Mutating a minibinder against a MerR HTH family regulatory protein

The target, from a Lachnospiraceae MerR HTH family regulatory protein: MEKKMTSGEIAEKTGVSQKALRLYDEKGLLKPVGYTEGNYRLYDNESLAVLEKIIALKHVGFTFKGYRD

The starting binder, 79 residues long: SRRRRLRDALAEFLRRSPNGNHNEAVLAALALGEEAGSDPEFLRDLREAAEDPNLSPEEIADRFIEIIEEALERARRQQ

Predicted starting complex, target first:
Amino acid sequence: MEKKMTSGEIAEKTGVSQKALRLYDEKGLLKPVGYTEGNYRLYDNESLAVLEKIIALKHVGFTFKGYRD
Amino acid sequence: SRRRRLRDALAEFLRRSPNGNHNEAVLAALALGEEAGSDPEFLRDLREAAEDPNLSPEEIADRFIEIIEEALERARRQQ
């Protein structure tokens, strides 16, 4: 709960791109919990849990969508 | 079919969140259509479907897939 992750760290853990994380922030769908002094976005474990659920669903869709029948 | 399998997975995801966690559902649909990018119609249409009180989880999933397919088609046509 006290550990924070930068966009790069959470992207590495989840496979979600930093571009996608920026879009989610801009659209108010997944907001960072804070910022470093250098203005890098920070995320918490609750953010990570949300992203992991979404990645699981994306794998179902990607597996079927990305190949020709 | 691929569409039906995705629809079933989305409906199950939505049923497991019975309190209407609309932001998670919209975020999931946005991630599935990531190649559509920042298309403003894409996000708006997703939010409208997720917030419609008359739609069941299954109906929302059908709408999400239609919205994703349309957004990806628009993105493809612009290239």
């Amino acid at each position: 709960m006290e550990k924070k992750m930068t966009s790069g760290e959470i992207a590495e853990k989840t496979g979600v791109s930093q571009k996608a994380l920026r879009l989610y922030d801009e659209k108010g769908l997944l907001k960072p919990v804070g910022y470093t002094e250098g203005n890098y976005r920070l995320y918490d474990n609750e953010s990570l849990a949300v992203l992991e659920k979404i990645i699981a669903l994306k794998h179902v869709g990607f597996t079927f969508k990305g190949y020709r029948d | 079919s691929r569409r039906r399998r995705l629809r079933d997975a989305l409906a199950e995801f939505l049923r497991r969140s019975p309190n209407g966690n609309h932001n998670e559902a919209v975020l999931a649909a946005l991630a599935l259509g990531e190649e559509a990018g920042s298309d403003p119609e894409f996000l708006r249409d997703l939010r409208e479907a997720a917030e419609d009180p008359n739609l069941s989880p299954e109906e929302i999933a059908d709408r999400f897939i239609e919205i994703i397919e349309e957004a990806l088609e628009r993105a493809r046509r612009q290239q």

The site spans two stretches of the target. One supplies Leu23, Tyr24, Lys27 and the loop residue Leu29. The other supplies Val50, Ile54, Leu57, Val60 and Phe62, with Lys53 and Lys58 adding positive charge to a largely hydrophobic surface. All structures and outcomes here are model predictions rather than experimental results.

We begin with p.Leu43Ile in binder helix 3, where the leucine rests against target Lys27. Predicted affinity rises relative to the starting design, and this mutant becomes the parent, the best design so far, on which further mutations are built. Isoleucine keeps the same contact, so the benefit may be indirect: binder Asn23 now meets target Leu29, and binder Ile68 and Leu72 replace Arg2 in packing against target Phe64.

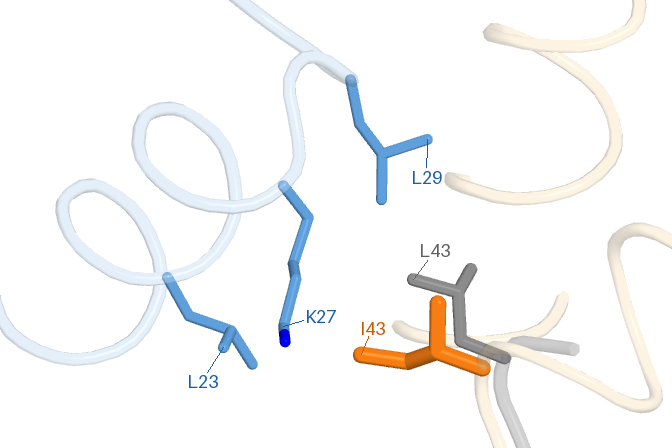
The p.Leu43Ile site, with the old side chain gray, the new one orange, and target Leu23, Lys27 and Leu29 blue. These views use one predicted model apiece and draw its polar contacts as dashes; the text goes by what most predictions agree on, which may be fewer bonds.

Next, p.Leu6Gln changes a helix 1 residue that grazes target Val60, and p.Leu30Phe a helix 2 residue lying on target Tyr24. The pair is expected to raise affinity and is carried forward. Gln6 reaches target Phe62, while Phe30 spreads across target Leu23, Tyr24 and Leu29. The ring plausibly covers that patch better, though either mutation could be responsible.

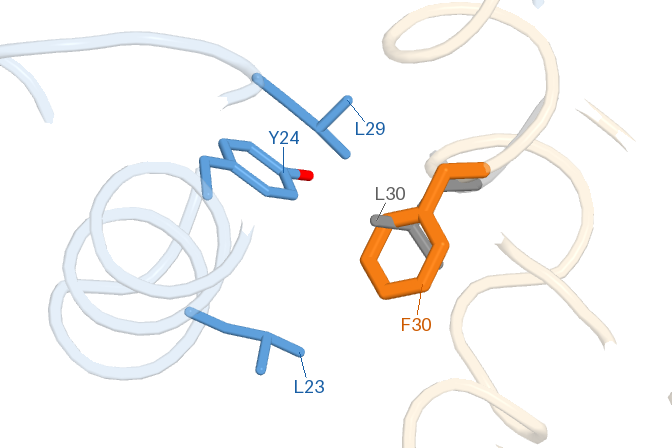
Binder p.Leu30Phe beside target Leu23, Tyr24 and Leu29.

In the p.Ala9Ile and p.Asn23Leu mutant, the original alanine sits against target Val60 and the asparagine skims target Gly28 and Leu29. Judged against the parent, the modelled hold is far looser. The binder shifts, Ile9 only brushes target Leu57, and the new leucine gains nothing. Position 9 may lack room for a branched side chain.

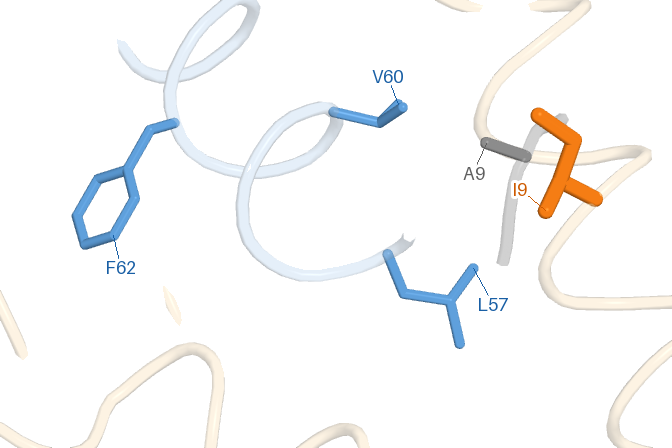
Binder p.Ala9Ile with target Leu57, Val60 and Phe62.

The mutation p.Ala28Asp replaces a methyl group touching target Ile54, and comes with p.Gln79Leu at the binder's C terminus, which has no lasting contact. Computed affinity falls steeply, and no reliable binding pose emerges. I suspect the cost of putting a carboxylate against isoleucine, although the two changes are not separated.

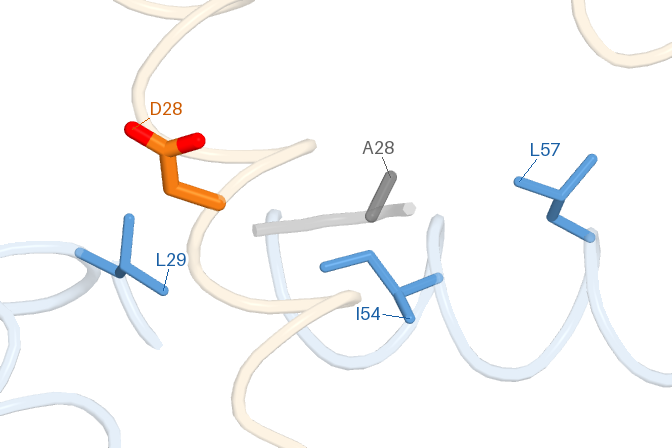
Binder p.Ala28Asp overlaid on the parent's pose, with target Leu29, Ile54 and Leu57.

Back in helix 3, p.Ile43Gln alters the residue leaning on target Lys27. It is expected to lower affinity greatly. Glutamine still packs there and hydrogen bonds to that lysine's backbone, but binder Arg47 loses its own bond to the same backbone. Giving up a hydrophobic side chain merely to exchange hydrogen bonds is probably a poor trade.

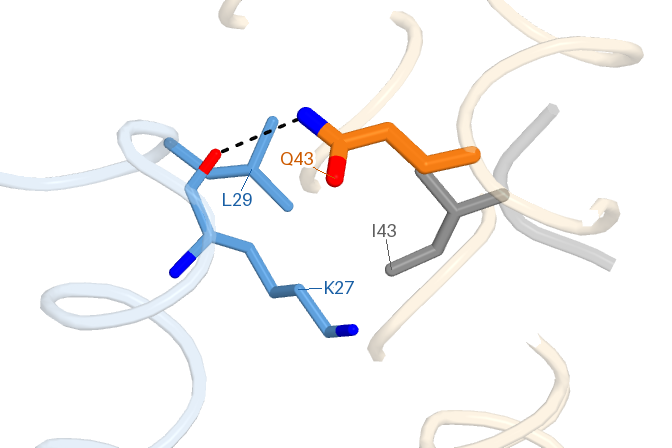
Binder p.Ile43Gln next to target Lys27 and Leu29.

With p.Glu24Pro, we change a helix 2 glutamate that lies against target Val50 and forms a salt bridge with target Lys53. The predicted grip is much looser than the parent's. The binder can no longer be placed with confidence, perhaps because proline both removes the charge and disturbs the helix.

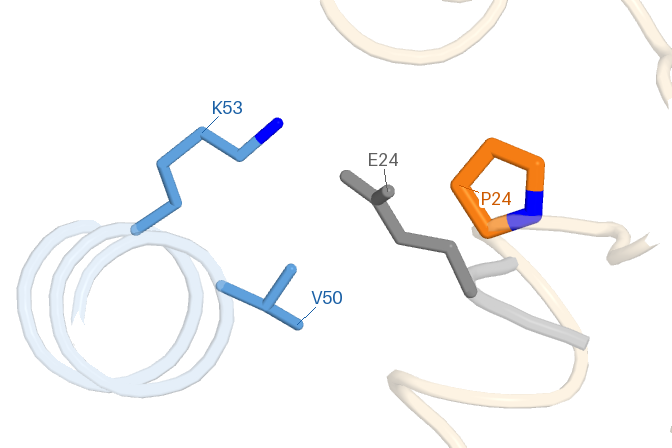
Binder p.Glu24Pro superimposed on the parent's pose, near target Val50 and Lys53.

The mutations p.Arg5Leu and p.Ala75Tyr, in helices 1 and 4, involve residues with no consistent target contact. Predicted affinity rises sharply, making this the new parent. Leu5 settles on target Val60, while Tyr75 stays off the interface. Binder Arg2 gains a hydrogen bond to the backbone of target Lys58, Gln6 picks up target Leu57, and Phe13 leaves target Ile54 and Leu57. The leucine's hydrophobic contact is the simplest explanation, but the tyrosine could help through the binder's fold.

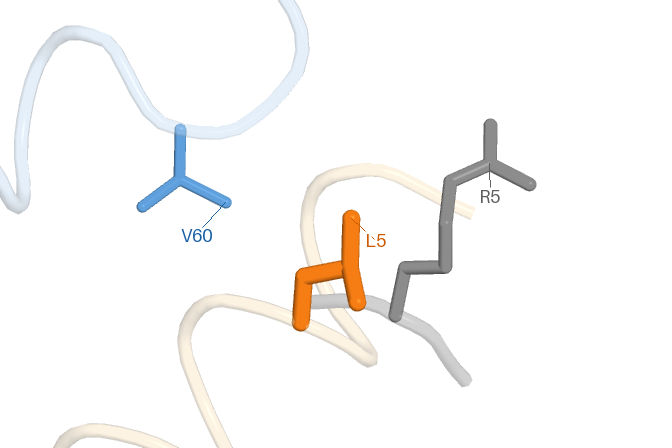
Binder p.Arg5Leu alongside target Val60.

Now p.Phe30Arg replaces the ring covering target Leu23, Tyr24, Lys27 and Leu29, and p.Leu32Ile the leucine against target Leu57 and Lys58. Together they are expected to cut affinity severely. No dependable pose remains. Arginine seems ill suited to a nonpolar patch bordered by lysine, and isoleucine's branching may also upset the packing.

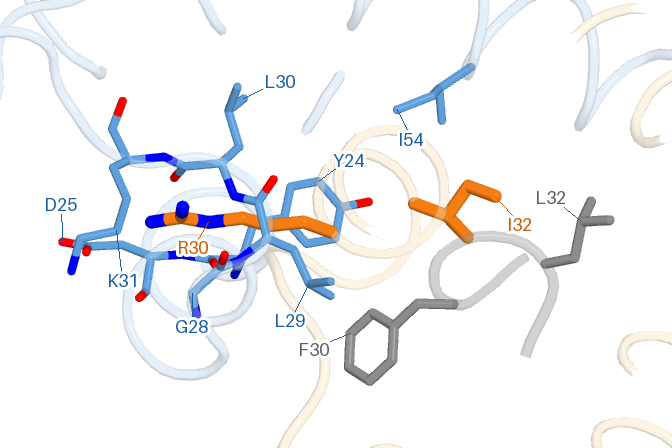
Binder p.Phe30Arg and p.Leu32Ile laid over the parent's pose, with target residues including Tyr24, Leu29 and Ile54.

Another mutant combines p.Arg2Asp with p.Ala31Tyr. The arginine bonds to the backbone of target Lys58 and Val60 and touches target Phe62; the alanine just reaches target Tyr24, Ile54 and Lys58. The computed hold is looser than the parent's. Tyr31 packs against target Ile54, Ile55 and Lys58, but the binder shifts, Asp2 disengages, and Leu5 loses target Val60. The new packing apparently fails to repay those losses.

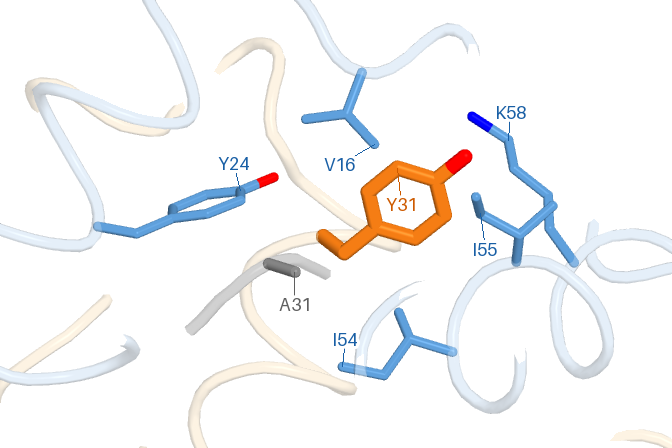
Binder p.Ala31Tyr among target Val16, Tyr24, Ile54, Ile55 and Lys58.

The single mutation p.Leu32Glu puts an acid where leucine meets target Leu57 and Lys58. Modelled affinity drops far below the parent's, with no convincing pose. Despite the nearby lysine, this position seems to need nonpolar packing more than a complementary charge.

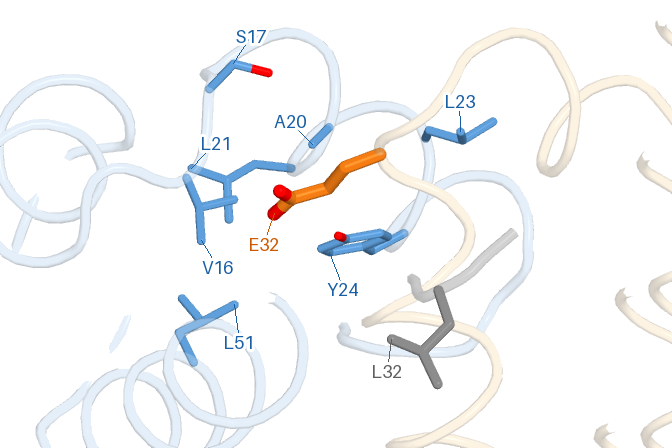
Binder p.Leu32Glu overlaid on the parent's pose, with target residues including Ala20, Leu23 and Tyr24.

Next come p.Glu24Phe, at the glutamate contacting target Val50 and Lys53, and p.Leu27Ile, at a leucine nestled among target Tyr24, Leu29 and Ile54. These are expected to lower affinity greatly, and the docking becomes uncertain. Phenylalanine cannot form the salt bridge, and isoleucine may fit the leucine's space poorly.

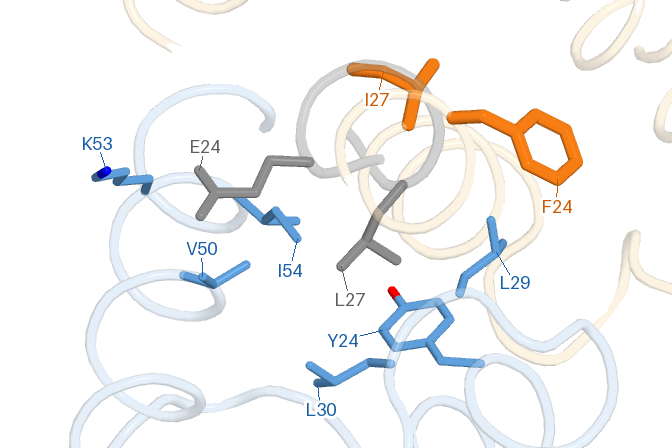
Binder p.Glu24Phe and p.Leu27Ile on the parent's pose, with target residues including Tyr24, Val50, Lys53 and Ile54.

The pair p.Gln6Met and p.Glu24Arg changes the glutamine on target Leu57 and the glutamate on target Val50 and Lys53. Against the parent, the predicted hold is far weaker, and no pose is trustworthy. Repulsion between the new arginine and target Lys53 is a likely cause; methionine's part is unknown.

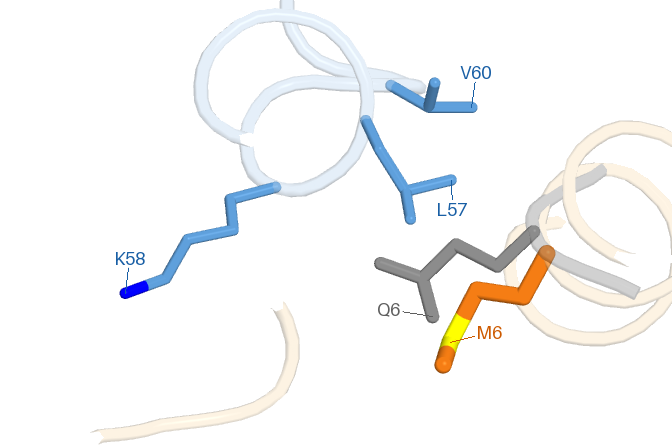
Binder p.Gln6Met superimposed on the parent's pose, beside target Leu57, Lys58 and Val60.

With p.Phe13Asp and p.Glu24Val, both original residues contact target Lys53, and the glutamate also meets target Val50. Computed affinity falls a long way, leaving the pose unresolved. An acid at position 13 apparently cannot stand in for the one at 24.

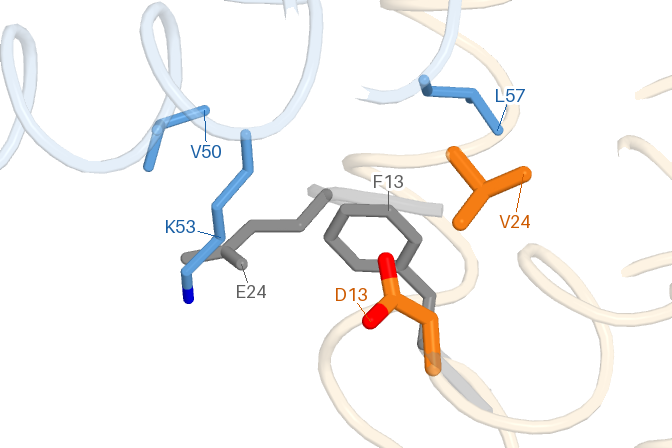
Binder p.Phe13Asp and p.Glu24Val laid over the parent's pose, with target Val50, Lys53 and Leu57.

The mutation p.Leu27Phe enlarges the residue among target Tyr24, Leu29 and Ile54. Its companion, p.Glu34Thr, replaces a loop glutamate that packs against and hydrogen bonds to target Tyr24 and pairs with target Lys58. The combination is expected to lower affinity. Phe27 adds target Leu30, Val50 and Leu51 to its contacts, while Thr34 keeps only the hydrogen bond. The lost salt bridge may outweigh the extra packing, or the ring may crowd the site.

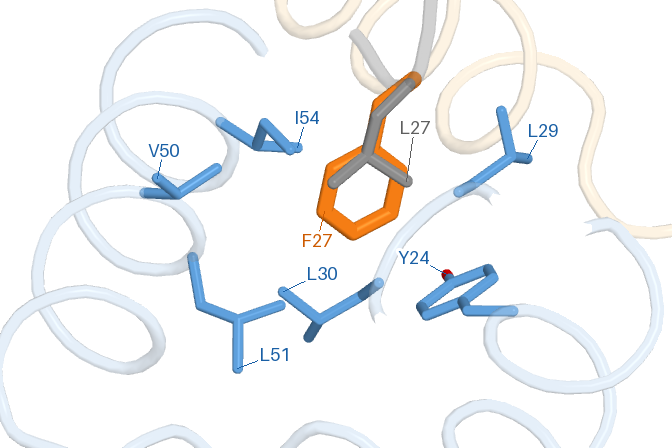
Binder p.Leu27Phe amid target Tyr24, Leu29, Leu30, Val50, Leu51 and Ile54.

The same two residues, with the same parental contacts, now undergo p.Leu27Ile and p.Glu34Met. The modelled grip is far looser than the parent's. Ile27 loses target Tyr24, and Met34 lies against target Ala20, Leu23 and Tyr24 without either polar interaction. Binder Leu5 also leaves target Val60. Added hydrophobic contact again seems a poor substitute for the original arrangement.

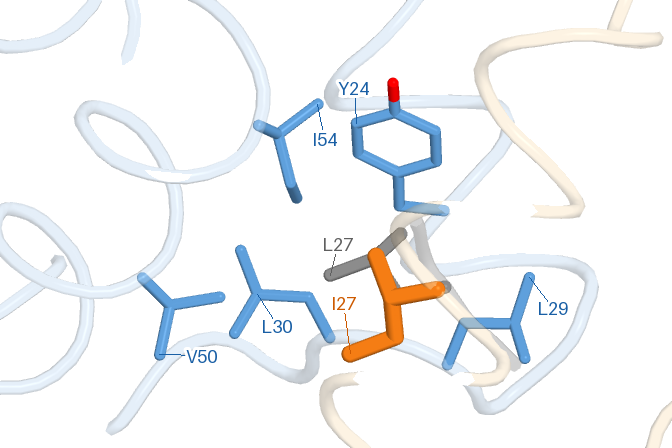
Binder p.Leu27Ile with target Tyr24, Leu29, Leu30, Val50 and Ile54.

In helix 1, p.Arg16Glu reverses the charge of a residue with no persistent target contact. Predicted affinity stays about level, and the parent is retained. The glutamate finds no partner either, which probably explains the indifference.

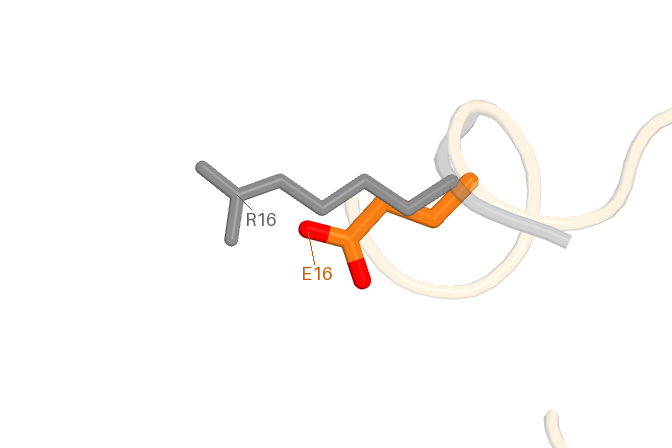
Binder p.Arg16Glu, with no target residue near enough to draw.

Then p.Arg16Glu returns with p.Phe13Gln, which replaces a ring resting on target Lys53. This pair is expected to raise affinity, and the mutant becomes the parent. Neither new residue steadily touches the target. Since p.Arg16Glu alone changes little, the gain probably involves Gln13, alone or with Glu16, but the contacts do not explain it.

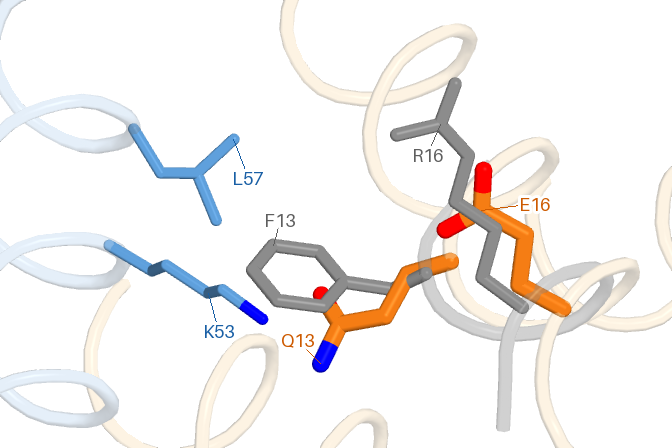
Binder p.Phe13Gln and p.Arg16Glu with target Lys53 and Leu57.

The mutation p.Arg2Gln changes an arginine that, in this parent, lies on target Val60 and Phe62. The computed hold is neither appreciably firmer nor looser, so the parent stays. Glutamine touches target Val60 and hydrogen bonds to target Arg68 and the backbone of target Lys58 and Val60, seemingly an even exchange.

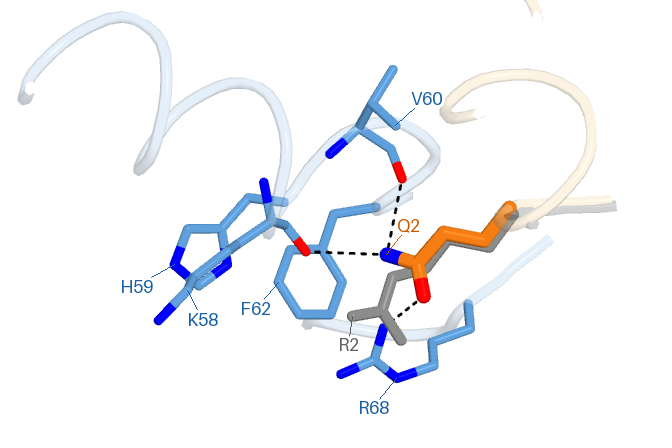
Binder p.Arg2Gln near target Lys58, His59, Val60, Phe62 and Arg68.

In helix 2, p.Glu24Gly removes the side chain meeting target Val50 and Lys53, and p.Leu27Asp replaces the leucine among target Tyr24, Leu29 and Ile54. Predicted affinity falls steeply, with no credible pose. A missing salt bridge, a more flexible helix and a buried charge could all contribute.

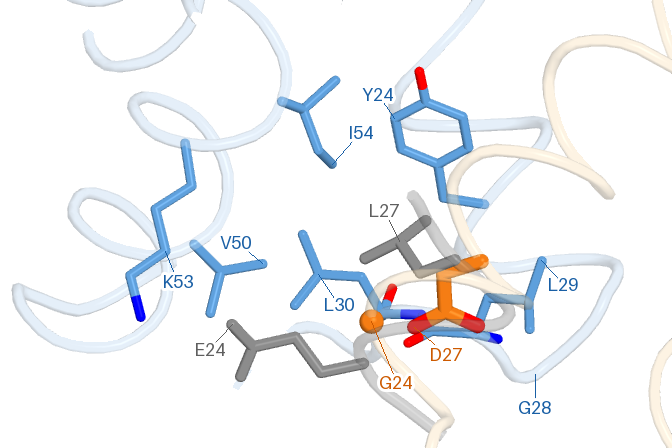
Binder p.Glu24Gly and p.Leu27Asp overlaid on the parent's pose, with target residues including Tyr24, Leu29, Lys53 and Ile54.

The best design overall carries p.Arg5Leu, p.Leu6Gln, p.Phe13Gln, p.Arg16Glu, p.Leu30Phe, p.Leu43Ile and p.Ala75Tyr. It has a confidently modelled interface and is predicted to bind far better than the start.

Its sequence: SRRRLQRDALAEQLRESPNGNHNEAVLAAFALGEEAGSDPEFIRDLREAAEDPNLSPEEIADRFIEIIEEALERYRRQQ

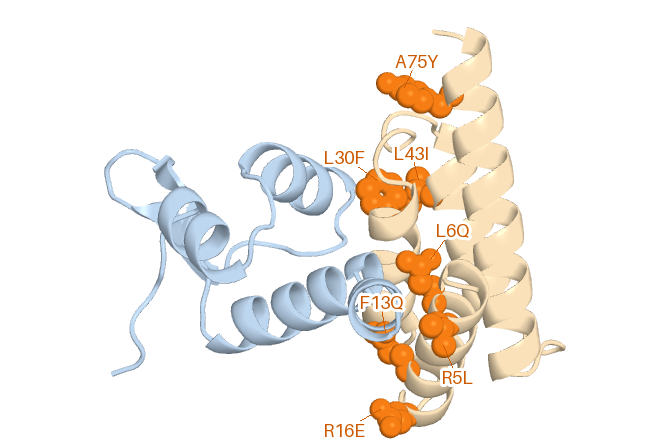
The final complex, with the target pale blue, the binder pale orange, and side chains that differ from the start as orange spheres.

For this target, the predictions favor a hydrophobic helix 2 flanked by acids. Binder Leu27 fits among target Tyr24, Leu29 and Ile54, Phe30 covers the patch around target Leu23 and Tyr24, and Leu32 meets target Leu57 and Lys58. Binder Glu24 and Glu34 pair with target Lys53 and Lys58, respectively. Every mutant lacking either glutamate fares worse, although most carry a second change.

Around that core, the predictions favor leucine at binder position 5 against target Val60, glutamine at 6 bonding to the backbone of target Leu57, and isoleucine at 43, with Arg47 bonding to the backbone of target Lys27. Position 2 accepts arginine or glutamine, position 13 needs no ring, and position 16 tolerates either charge. The things to avoid are proline at 24, glutamate at 32 and glutamine at 43 and, on the weaker evidence of double mutants, charge at 27, 28 or 30, a differently shaped side chain at 27, and added bulk at 9 or 31.